Nanobody substitutions on the sheet face of CyaY

The surface covered by this nanobody was a stretch of β-sheet, with its adjoining loops, on the iron donor protein CyaY from Pseudomonadota. The strands presented a tryptophan, a methionine and valines among polar side chains, with acidic residues to one side, while the loops offered serines, glycines and exposed backbone. All structures and outcomes described here were predicted by computation, and none was measured in an experiment.

Target sequence: MQFSVLCEQFLENLAQELEIKDKQSNLEIEYSDGVLNITIVETGKMYVINRNSGNQKIWFSSPFSGTDYFAFNQQQKQWLSAKDIELSSKLTAELKNYLT

Starting nanobody sequence: EVQLVESGGGLVQPGGSLTLSCAASGFTSGIELMAWYRQAPGKKRELVAGVFDDGSAFYMDSVKGRFTISRDNAKNSVYLQMNSLRAEDTAVYYCAAAGSDSGSRFYWGQGTLVTVSS

Residues are numbered sequentially along each chain, without an antibody numbering scheme. In the starting model, the binder's Leu33 (CDR1), Phe52 (CDR2), Ala98 and Phe106 (both CDR3) gathered around target Trp59. Binder Leu47 and Phe58 covered target Val35, and framework Tyr37 and Trp108 lay against target Met46. Each design was made from, and compared with, the best design up to that point, called the incumbent.

1. When p.Glu32Gln and p.Ser102Thr were introduced into the starting nanobody, predicted binding was essentially unchanged. In CDR1, Glu32 had rested on target Tyr69 and hydrogen-bonded to it. Gln32 stayed against that ring but also lay on target Trp59, which became its hydrogen-bond partner. In CDR3, position 102 only grazed target Thr67 with either side chain. Both substitutions roughly preserved size and polarity, which may be why the pair was tolerated. The starting design remained the incumbent.

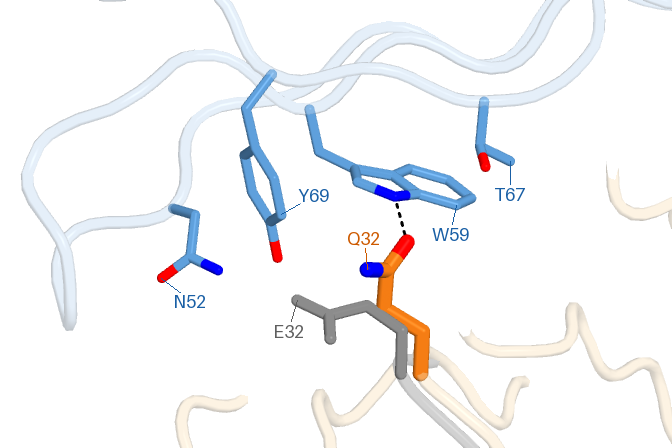
The p.Glu32Gln site, with the old side chain in gray, the new one in orange, and target Asn52, Trp59, Thr67 and Tyr69 in blue. Throughout, dashed lines are the polar contacts of just the one model drawn; the description keeps to bonds found in a majority of the models.

2. Put simply, p.Gly103Glu with p.Phe106Thr was predicted to make the binder stick less tightly. In CDR3, Gly103 had bonded backbone to backbone with target Thr67, and Phe106 had covered target Val48 and Trp59. The variant could not be placed reliably, so its contacts were unknown. A small polar threonine might have left that hydrophobic patch poorly covered, or glutamate might have crowded the close backbone approach. Neither was kept.

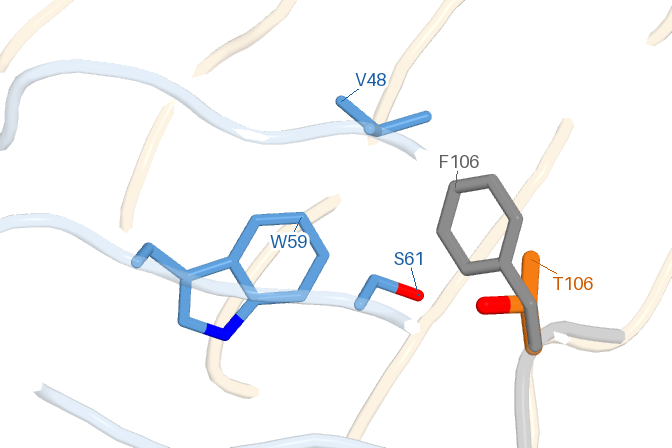
The p.Phe106Thr substitution, overlaid on the earlier pose, beside target Val48, Trp59 and Ser61.

3. The call for p.Glu32Trp was that predicted binding went down. The binder's glutamate had hydrogen-bonded to target Tyr69, and no dependable arrangement emerged for its replacement. Although the target had aromatic rings nearby, an indole may have been too bulky for a site that accommodated the slender, polar glutamate and glutamine. Glu32 stayed.

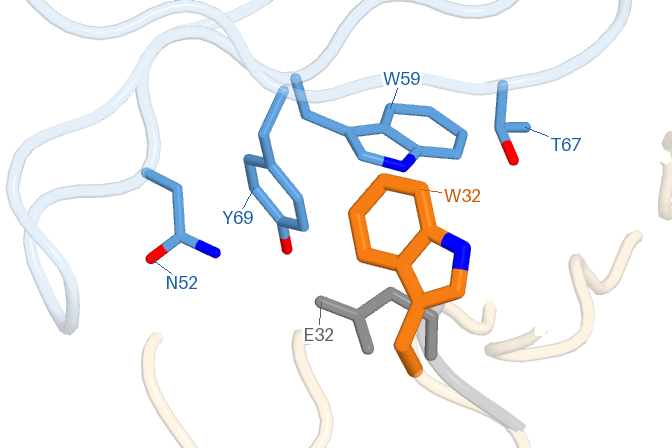
The p.Glu32Trp substitution, overlaid on the earlier pose, with target Asn52, Trp59, Thr67 and Tyr69.

4. For the binder carrying p.Asp54Asn and p.Arg105Gly, the modelled association was strongly favored over the incumbent's. In CDR2, Asp54 had only brushed target Asn52 and Gly54, whereas Asn54 hydrogen-bonded to the former and settled against the latter. An amide can donate a hydrogen bond, which a carboxylate cannot. In CDR3, Arg105 had made no lasting contact, while Gly105 came lightly against target Ser61, Ser62 and Pro63, perhaps because losing a long side chain let the loop approach. Binder Glu32 also left target Tyr69 to hydrogen-bond with Trp59 and Thr67, and binder Glu46 no longer sat near the like charge of target Glu30. This comparison could not divide the credit between the substitutions, and both entered the new incumbent.

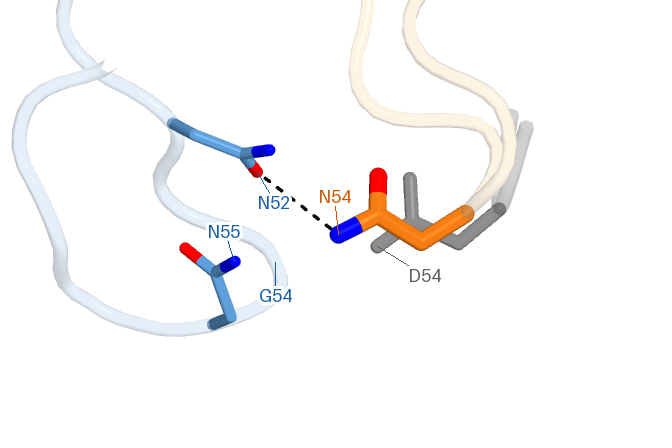
The p.Asp54Asn substitution next to target Asn52, Gly54 and Asn55.

5. There was reason to expect that p.Ser102Asn made binding neither stronger nor weaker. Binder Ser102 had just skimmed target Gly66, and asparagine found no regular partner. Exchanging small polar residues at the fringe of the interface apparently mattered little, and the incumbent stood.

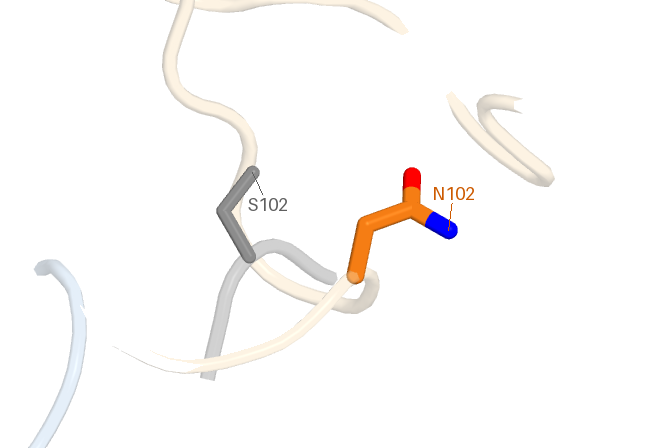
The p.Ser102Asn site, with no target residue near enough to draw.

6. When p.Phe52Asp was introduced into the incumbent, predicted binding was greatly weakened. The binder's Phe52 had spread across target Asn50, Asn52 and Trp59, and the variant gave no trustworthy complex. Aspartate offers far less surface than a phenyl ring, and burying its charge means stripping away tightly held water, so it probably suited this central position poorly. Phe52 was retained.

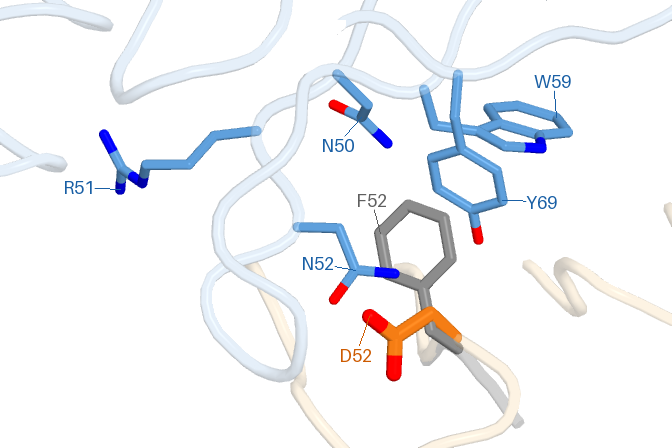
The p.Phe52Asp substitution, overlaid on the earlier pose, among target Asn50, Arg51, Asn52, Trp59 and Tyr69.

7. Put simply, p.Phe106Met was predicted to make the binder stick more tightly. Methionine lay against target Val48 and Trp59, just as phenylalanine had. The new contacts appeared elsewhere: binder Ser56 hydrogen-bonded to the backbone of target Gly54, and the backbone of binder Gly99 to target Thr67. A flexible hydrophobic chain may have covered the patch while allowing the neighboring loops to seat better than a rigid ring did. This design became the incumbent.

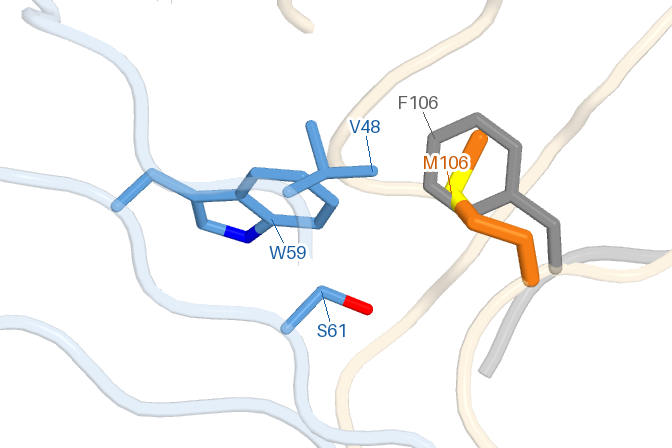
The p.Phe106Met substitution beside target Val48, Trp59 and Ser61.

8. The call for p.Gly103Ile with p.Met106His was that predicted binding went sharply down. Ile103, like the glycine, only skirted the target loop from Ser62 to Gly66. His106 still met target Val48 and Trp59 and added a hydrogen bond to Ser61. However, binder Gly105 lost the backbone hydrogen bond it had by then formed with target Ser62, and binder Asn54 came off target Gly54. A polar ring on a hydrophobic patch, or a branched residue restricting CDR3, could have outweighed the added bond. Both substitutions were discarded.

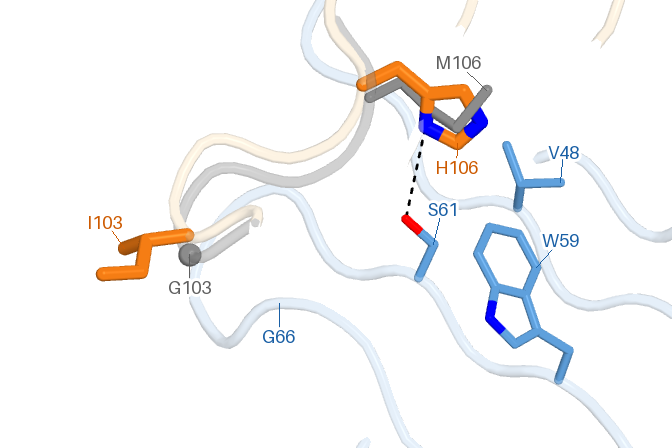
The p.Gly103Ile and p.Met106His substitutions with target Val48, Trp59, Ser61 and Gly66.

9. For the binder carrying p.Ser102Ala, the modelled association was disfavored relative to the incumbent's. Ser102 had made only glancing contact with target Gly66 and Thr67, and alanine made none that persisted. The backbone bond between binder Gly105 and target Ser62 also disappeared. Since asparagine had been tolerated here, as had threonine in a paired substitution, a polar side chain may have helped maintain the loop's shape. The direct contacts alone did not explain the decline. Ser102 stayed.

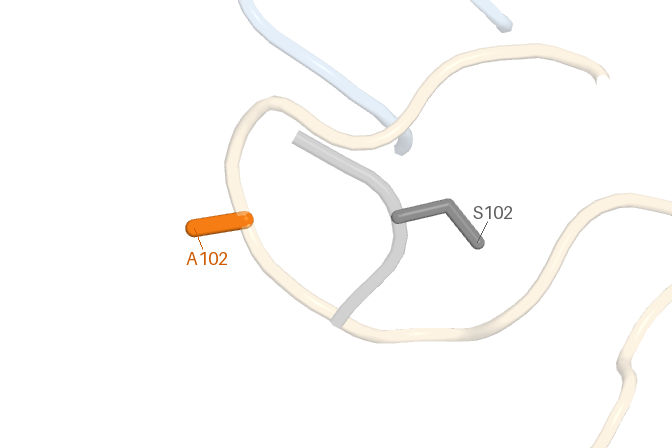
The p.Ser102Ala site, with the earlier binder overlaid on the new pose and no target residue near enough to draw.

10. There was reason to expect that p.Leu33Phe with p.Ser102Asn left binding about where it was. Phe33 leaned on target Trp59 as leucine had, although binder Glu32 ceased to lie against that ring. Asn102 again had no stable partner. The larger hydrophobic residue may simply have traded its neighbor's contact for more of its own. The incumbent was unchanged.

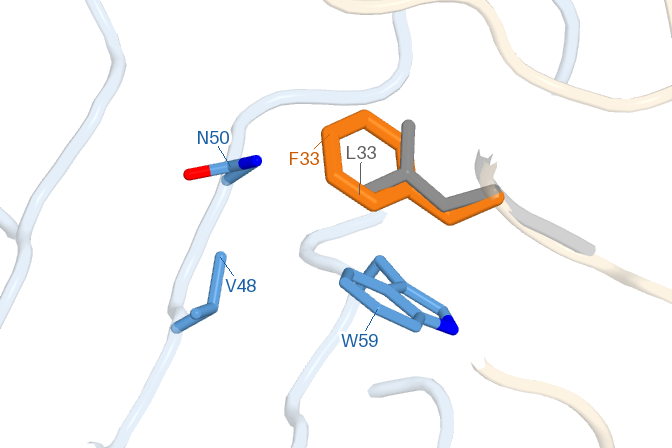
The p.Leu33Phe substitution near target Val48, Asn50 and Trp59.

11. When p.Ser56Glu and p.Gly103Ser were introduced into the incumbent, predicted binding improved. In CDR2, Ser56 had bonded only to the backbone of target Gly54. The longer Glu56 preserved that link, hydrogen-bonded to the backbone and side chain of target Ser53, and lay along Asn52 and Ser53. A carboxylate is well suited to accepting bonds from a loop's backbone amides and hydroxyls. Meanwhile, Ser103 replaced glycine's loose contacts with a main-chain hydrogen bond to target Gly66. Either substitution could have supplied the gain, and both were carried forward.

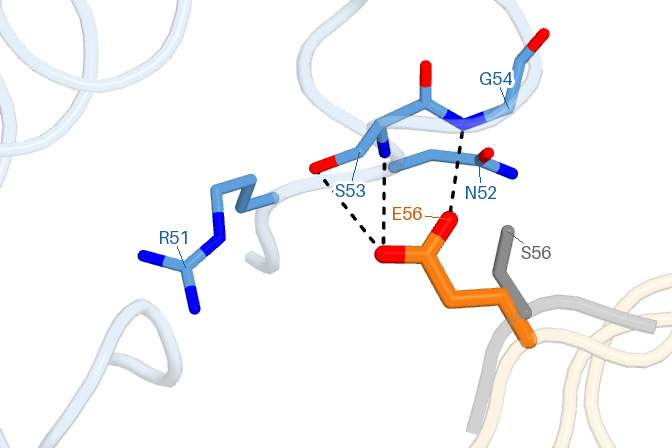
The p.Ser56Glu substitution alongside target Arg51, Asn52, Ser53 and Gly54.

12. Put simply, p.Glu32Leu with p.Ser104Pro was predicted to make the binder stick far less tightly. Glu32 had hydrogen-bonded to target Trp59 and Thr67, and Ser104 had lightly touched target Ser62 and Pro63. The variant's placement was uncertain. A leucine side chain cannot form hydrogen bonds, and proline could have distorted CDR3 between residues whose backbones engaged the target, so either might have been responsible. Neither was adopted.

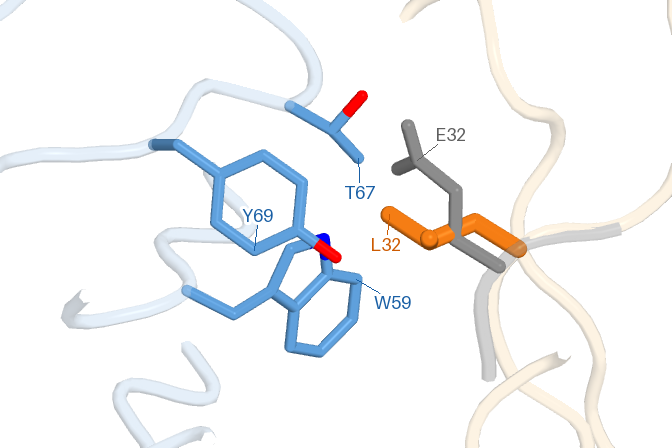
The p.Glu32Leu substitution with target Trp59, Thr67 and Tyr69.

13. The call for p.Phe58Tyr with p.Ser100Tyr was that predicted binding fell steeply. Phe58 had rested on target Val35 and Asn50, while Ser100 had scarcely reached target Thr67. No reliable complex was obtained to show new contacts. The added hydroxyl at 58 might have lacked room or a partner, or the large ring at 100 might have disturbed CDR3. The incumbent held.

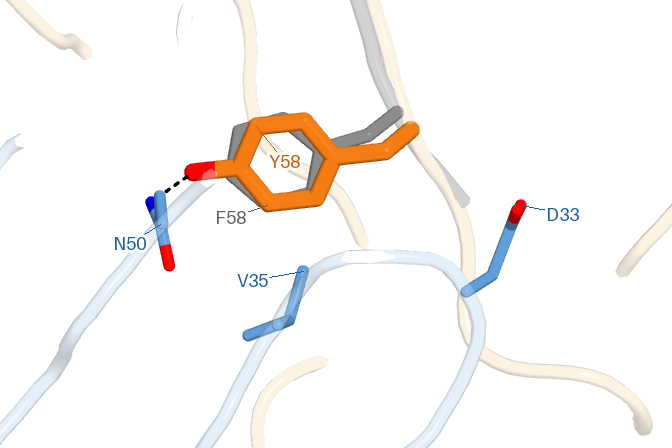
The p.Phe58Tyr substitution near target Asp33, Val35 and Asn50.

14. For the binder carrying p.Leu33Pro and p.Ser100Arg, the modelled association was strongly disfavored relative to the incumbent's. Pro33 still met target Trp59, and Arg100 gave up serine's faint contact with target Thr67. Binder Glu32 abandoned Trp59 and Thr67 for a hydrogen bond to target Tyr69, possibly because the adjacent proline reshaped CDR1. New hydrogen bonds, from binder Asp61 to target Ser32 and between the backbones of binder Ser102 and target Thr67, evidently did not compensate. The pair was dropped.

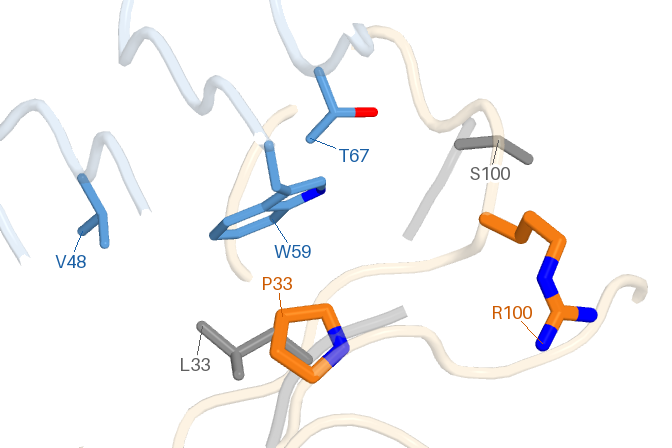
The p.Leu33Pro and p.Ser100Arg substitutions with target Val48, Trp59 and Thr67.

15. There was reason to expect that p.Glu32Tyr with p.Leu33Val made binding much weaker. Both original residues had lain against target Trp59, with Glu32 also supplying hydrogen bonds, and the variant had no well-defined position on the target. Tyrosine may have been too bulky, as suspected for tryptophan, while the shorter valine may have fallen short of the indole. CDR1 was left as it was.

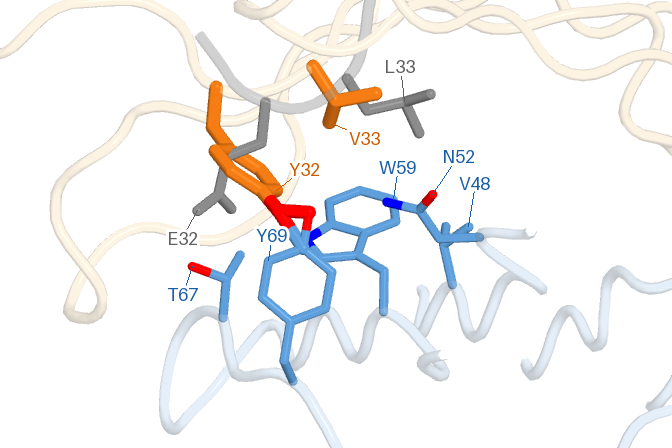
The p.Glu32Tyr and p.Leu33Val substitutions among target Val48, Asn52, Trp59, Thr67 and Tyr69.

16. When p.Glu32Ile and p.Phe58Ser were introduced into the incumbent, predicted binding was severely weakened. The complex could not be modelled with confidence, but the chemistry suggested opposite mismatches. Isoleucine put hydrocarbon where glutamate had hydrogen-bonded to target Trp59 and Thr67, and serine put a small polar group where a ring had covered target Val35 and Asn50. Their separate costs were unknown, and neither was kept.

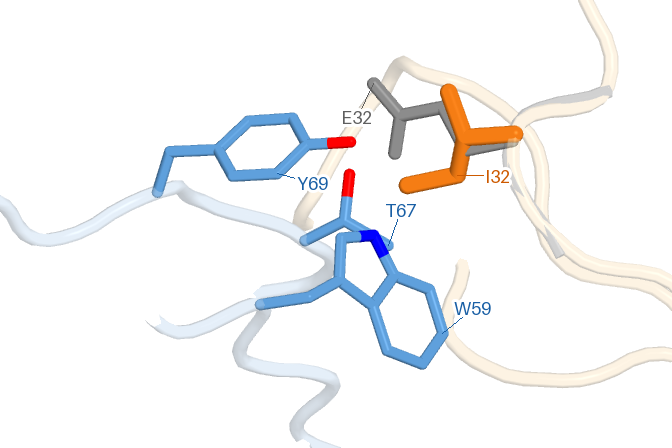
The p.Glu32Ile substitution, overlaid on the earlier pose, with target Trp59, Thr67 and Tyr69.

17. The call for p.Phe58Lys was that predicted binding went far down. Lysine might have seemed a match for the nearby target Asp33, but no credible binding arrangement resulted. This single substitution showed that position 58 mattered in its own right, probably because a flexible, charged chain could not replace the flat hydrophobic face against target Val35 and Asn50. Phe58 remained.

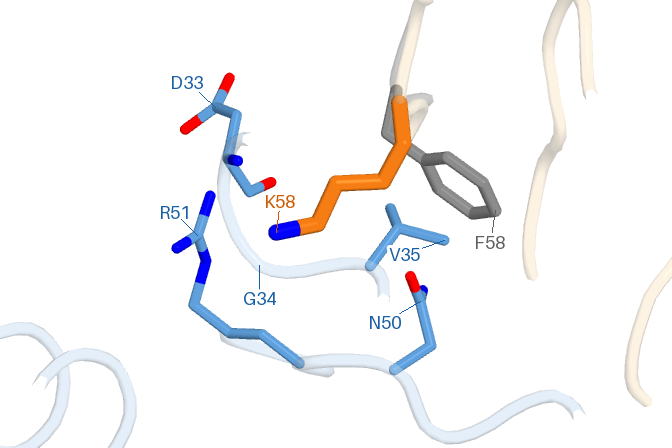
The p.Phe58Lys substitution, overlaid on the earlier pose, beside target Asp33, Gly34, Val35, Asn50 and Arg51.

18. For the binder carrying p.Gly99Pro, the modelled association was heavily disfavored relative to the incumbent's. The backbone of Gly99 had hydrogen-bonded to target Thr67, which Pro99 merely brushed. Binder Glu32 shifted its hydrogen bonding from target Trp59 and Thr67 to Tyr69, and binder Gly105 lost its backbone link to target Ser62. Proline lacks an amide hydrogen and cannot adopt many of glycine's conformations, so the disturbance plausibly spread through CDR3 and into CDR1. Gly99 was retained.

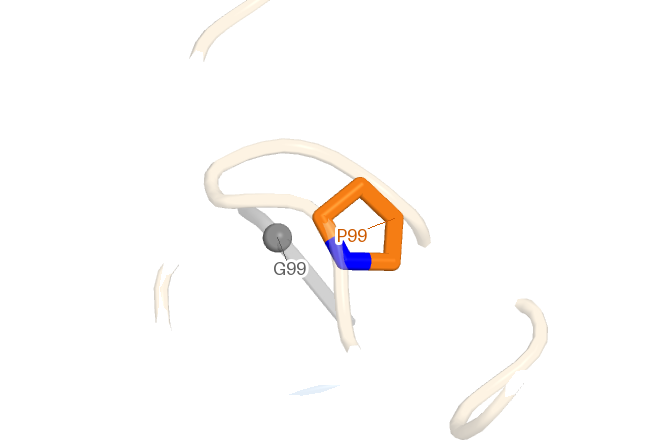
The p.Gly99Pro site, with no target residue near enough to draw.

19. Put in terms of association, the binder carrying p.Asn54Asp was predicted to be disfavored relative to the incumbent. Restoring the starting aspartate removed the hydrogen bond to target Asn52 and left only marginal contact with Asn52 and Gly54. This isolated one substitution from design 4 and supported a contribution from the neutral amide, although it did not establish what Gly105 added. Asn54 stayed.

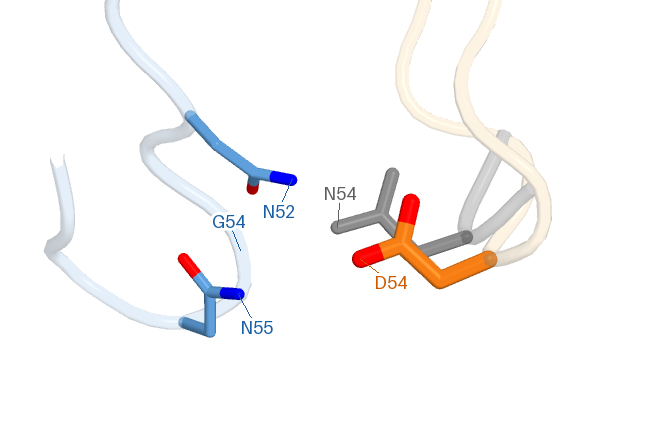
The p.Asn54Asp substitution next to target Asn52, Gly54 and Asn55.

The best design overall was design 11, which carried p.Asp54Asn, p.Ser56Glu, p.Gly103Ser, p.Arg105Gly and p.Phe106Met. Its predicted binding was far better than that of the starting nanobody, and its interface was modelled with confidence.

Final nanobody sequence: EVQLVESGGGLVQPGGSLTLSCAASGFTSGIELMAWYRQAPGKKRELVAGVFDNGEAFYMDSVKGRFTISRDNAKNSVYLQMNSLRAEDTAVYYCAAAGSDSSSGMYWGQGTLVTVSS

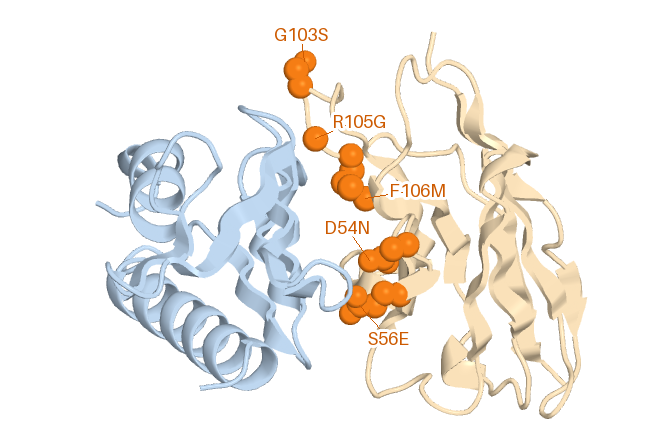
The whole final complex, with the target in pale blue, the binder in pale orange, and side chains that differ from the start as orange spheres.

Against this target, the predictions favored hydrophobic cover over the sheet. Binder Phe52 lay across target Asn50, Asn52 and Trp59, and binder Phe58 across Val35 and Asn50. Leucine served at binder position 33, where phenylalanine also appeared acceptable, and methionine was preferred to phenylalanine at 106, over target Val48.

Around that center, the predictions favored hydrogen-bonding residues of suitable reach: binder Glu32 toward target Trp59 and Thr67, a neutral Asn54 toward target Asn52, and Glu56 toward target Ser53 and Gly54. In CDR3 they favored small residues, with Gly99, Ser103 and Gly105 bonding through their backbones to target Thr67, Gly66 and Ser62, respectively, and a polar residue at 102. The support for Glu56, Ser103 and Gly105 came only from paired substitutions.

The predictions argued against trading the binder's rings at 52 or 58 for charged residues, and against tryptophan at 32, aspartate at 54, proline at 99 and alanine at 102. Other hydrophobic or aromatic residues at 32, prolines at 33 or 104, larger residues at 100 or 103, tyrosine or serine at 58, and polar residues at 106 also fared poorly, though only in pairs that left individual blame uncertain.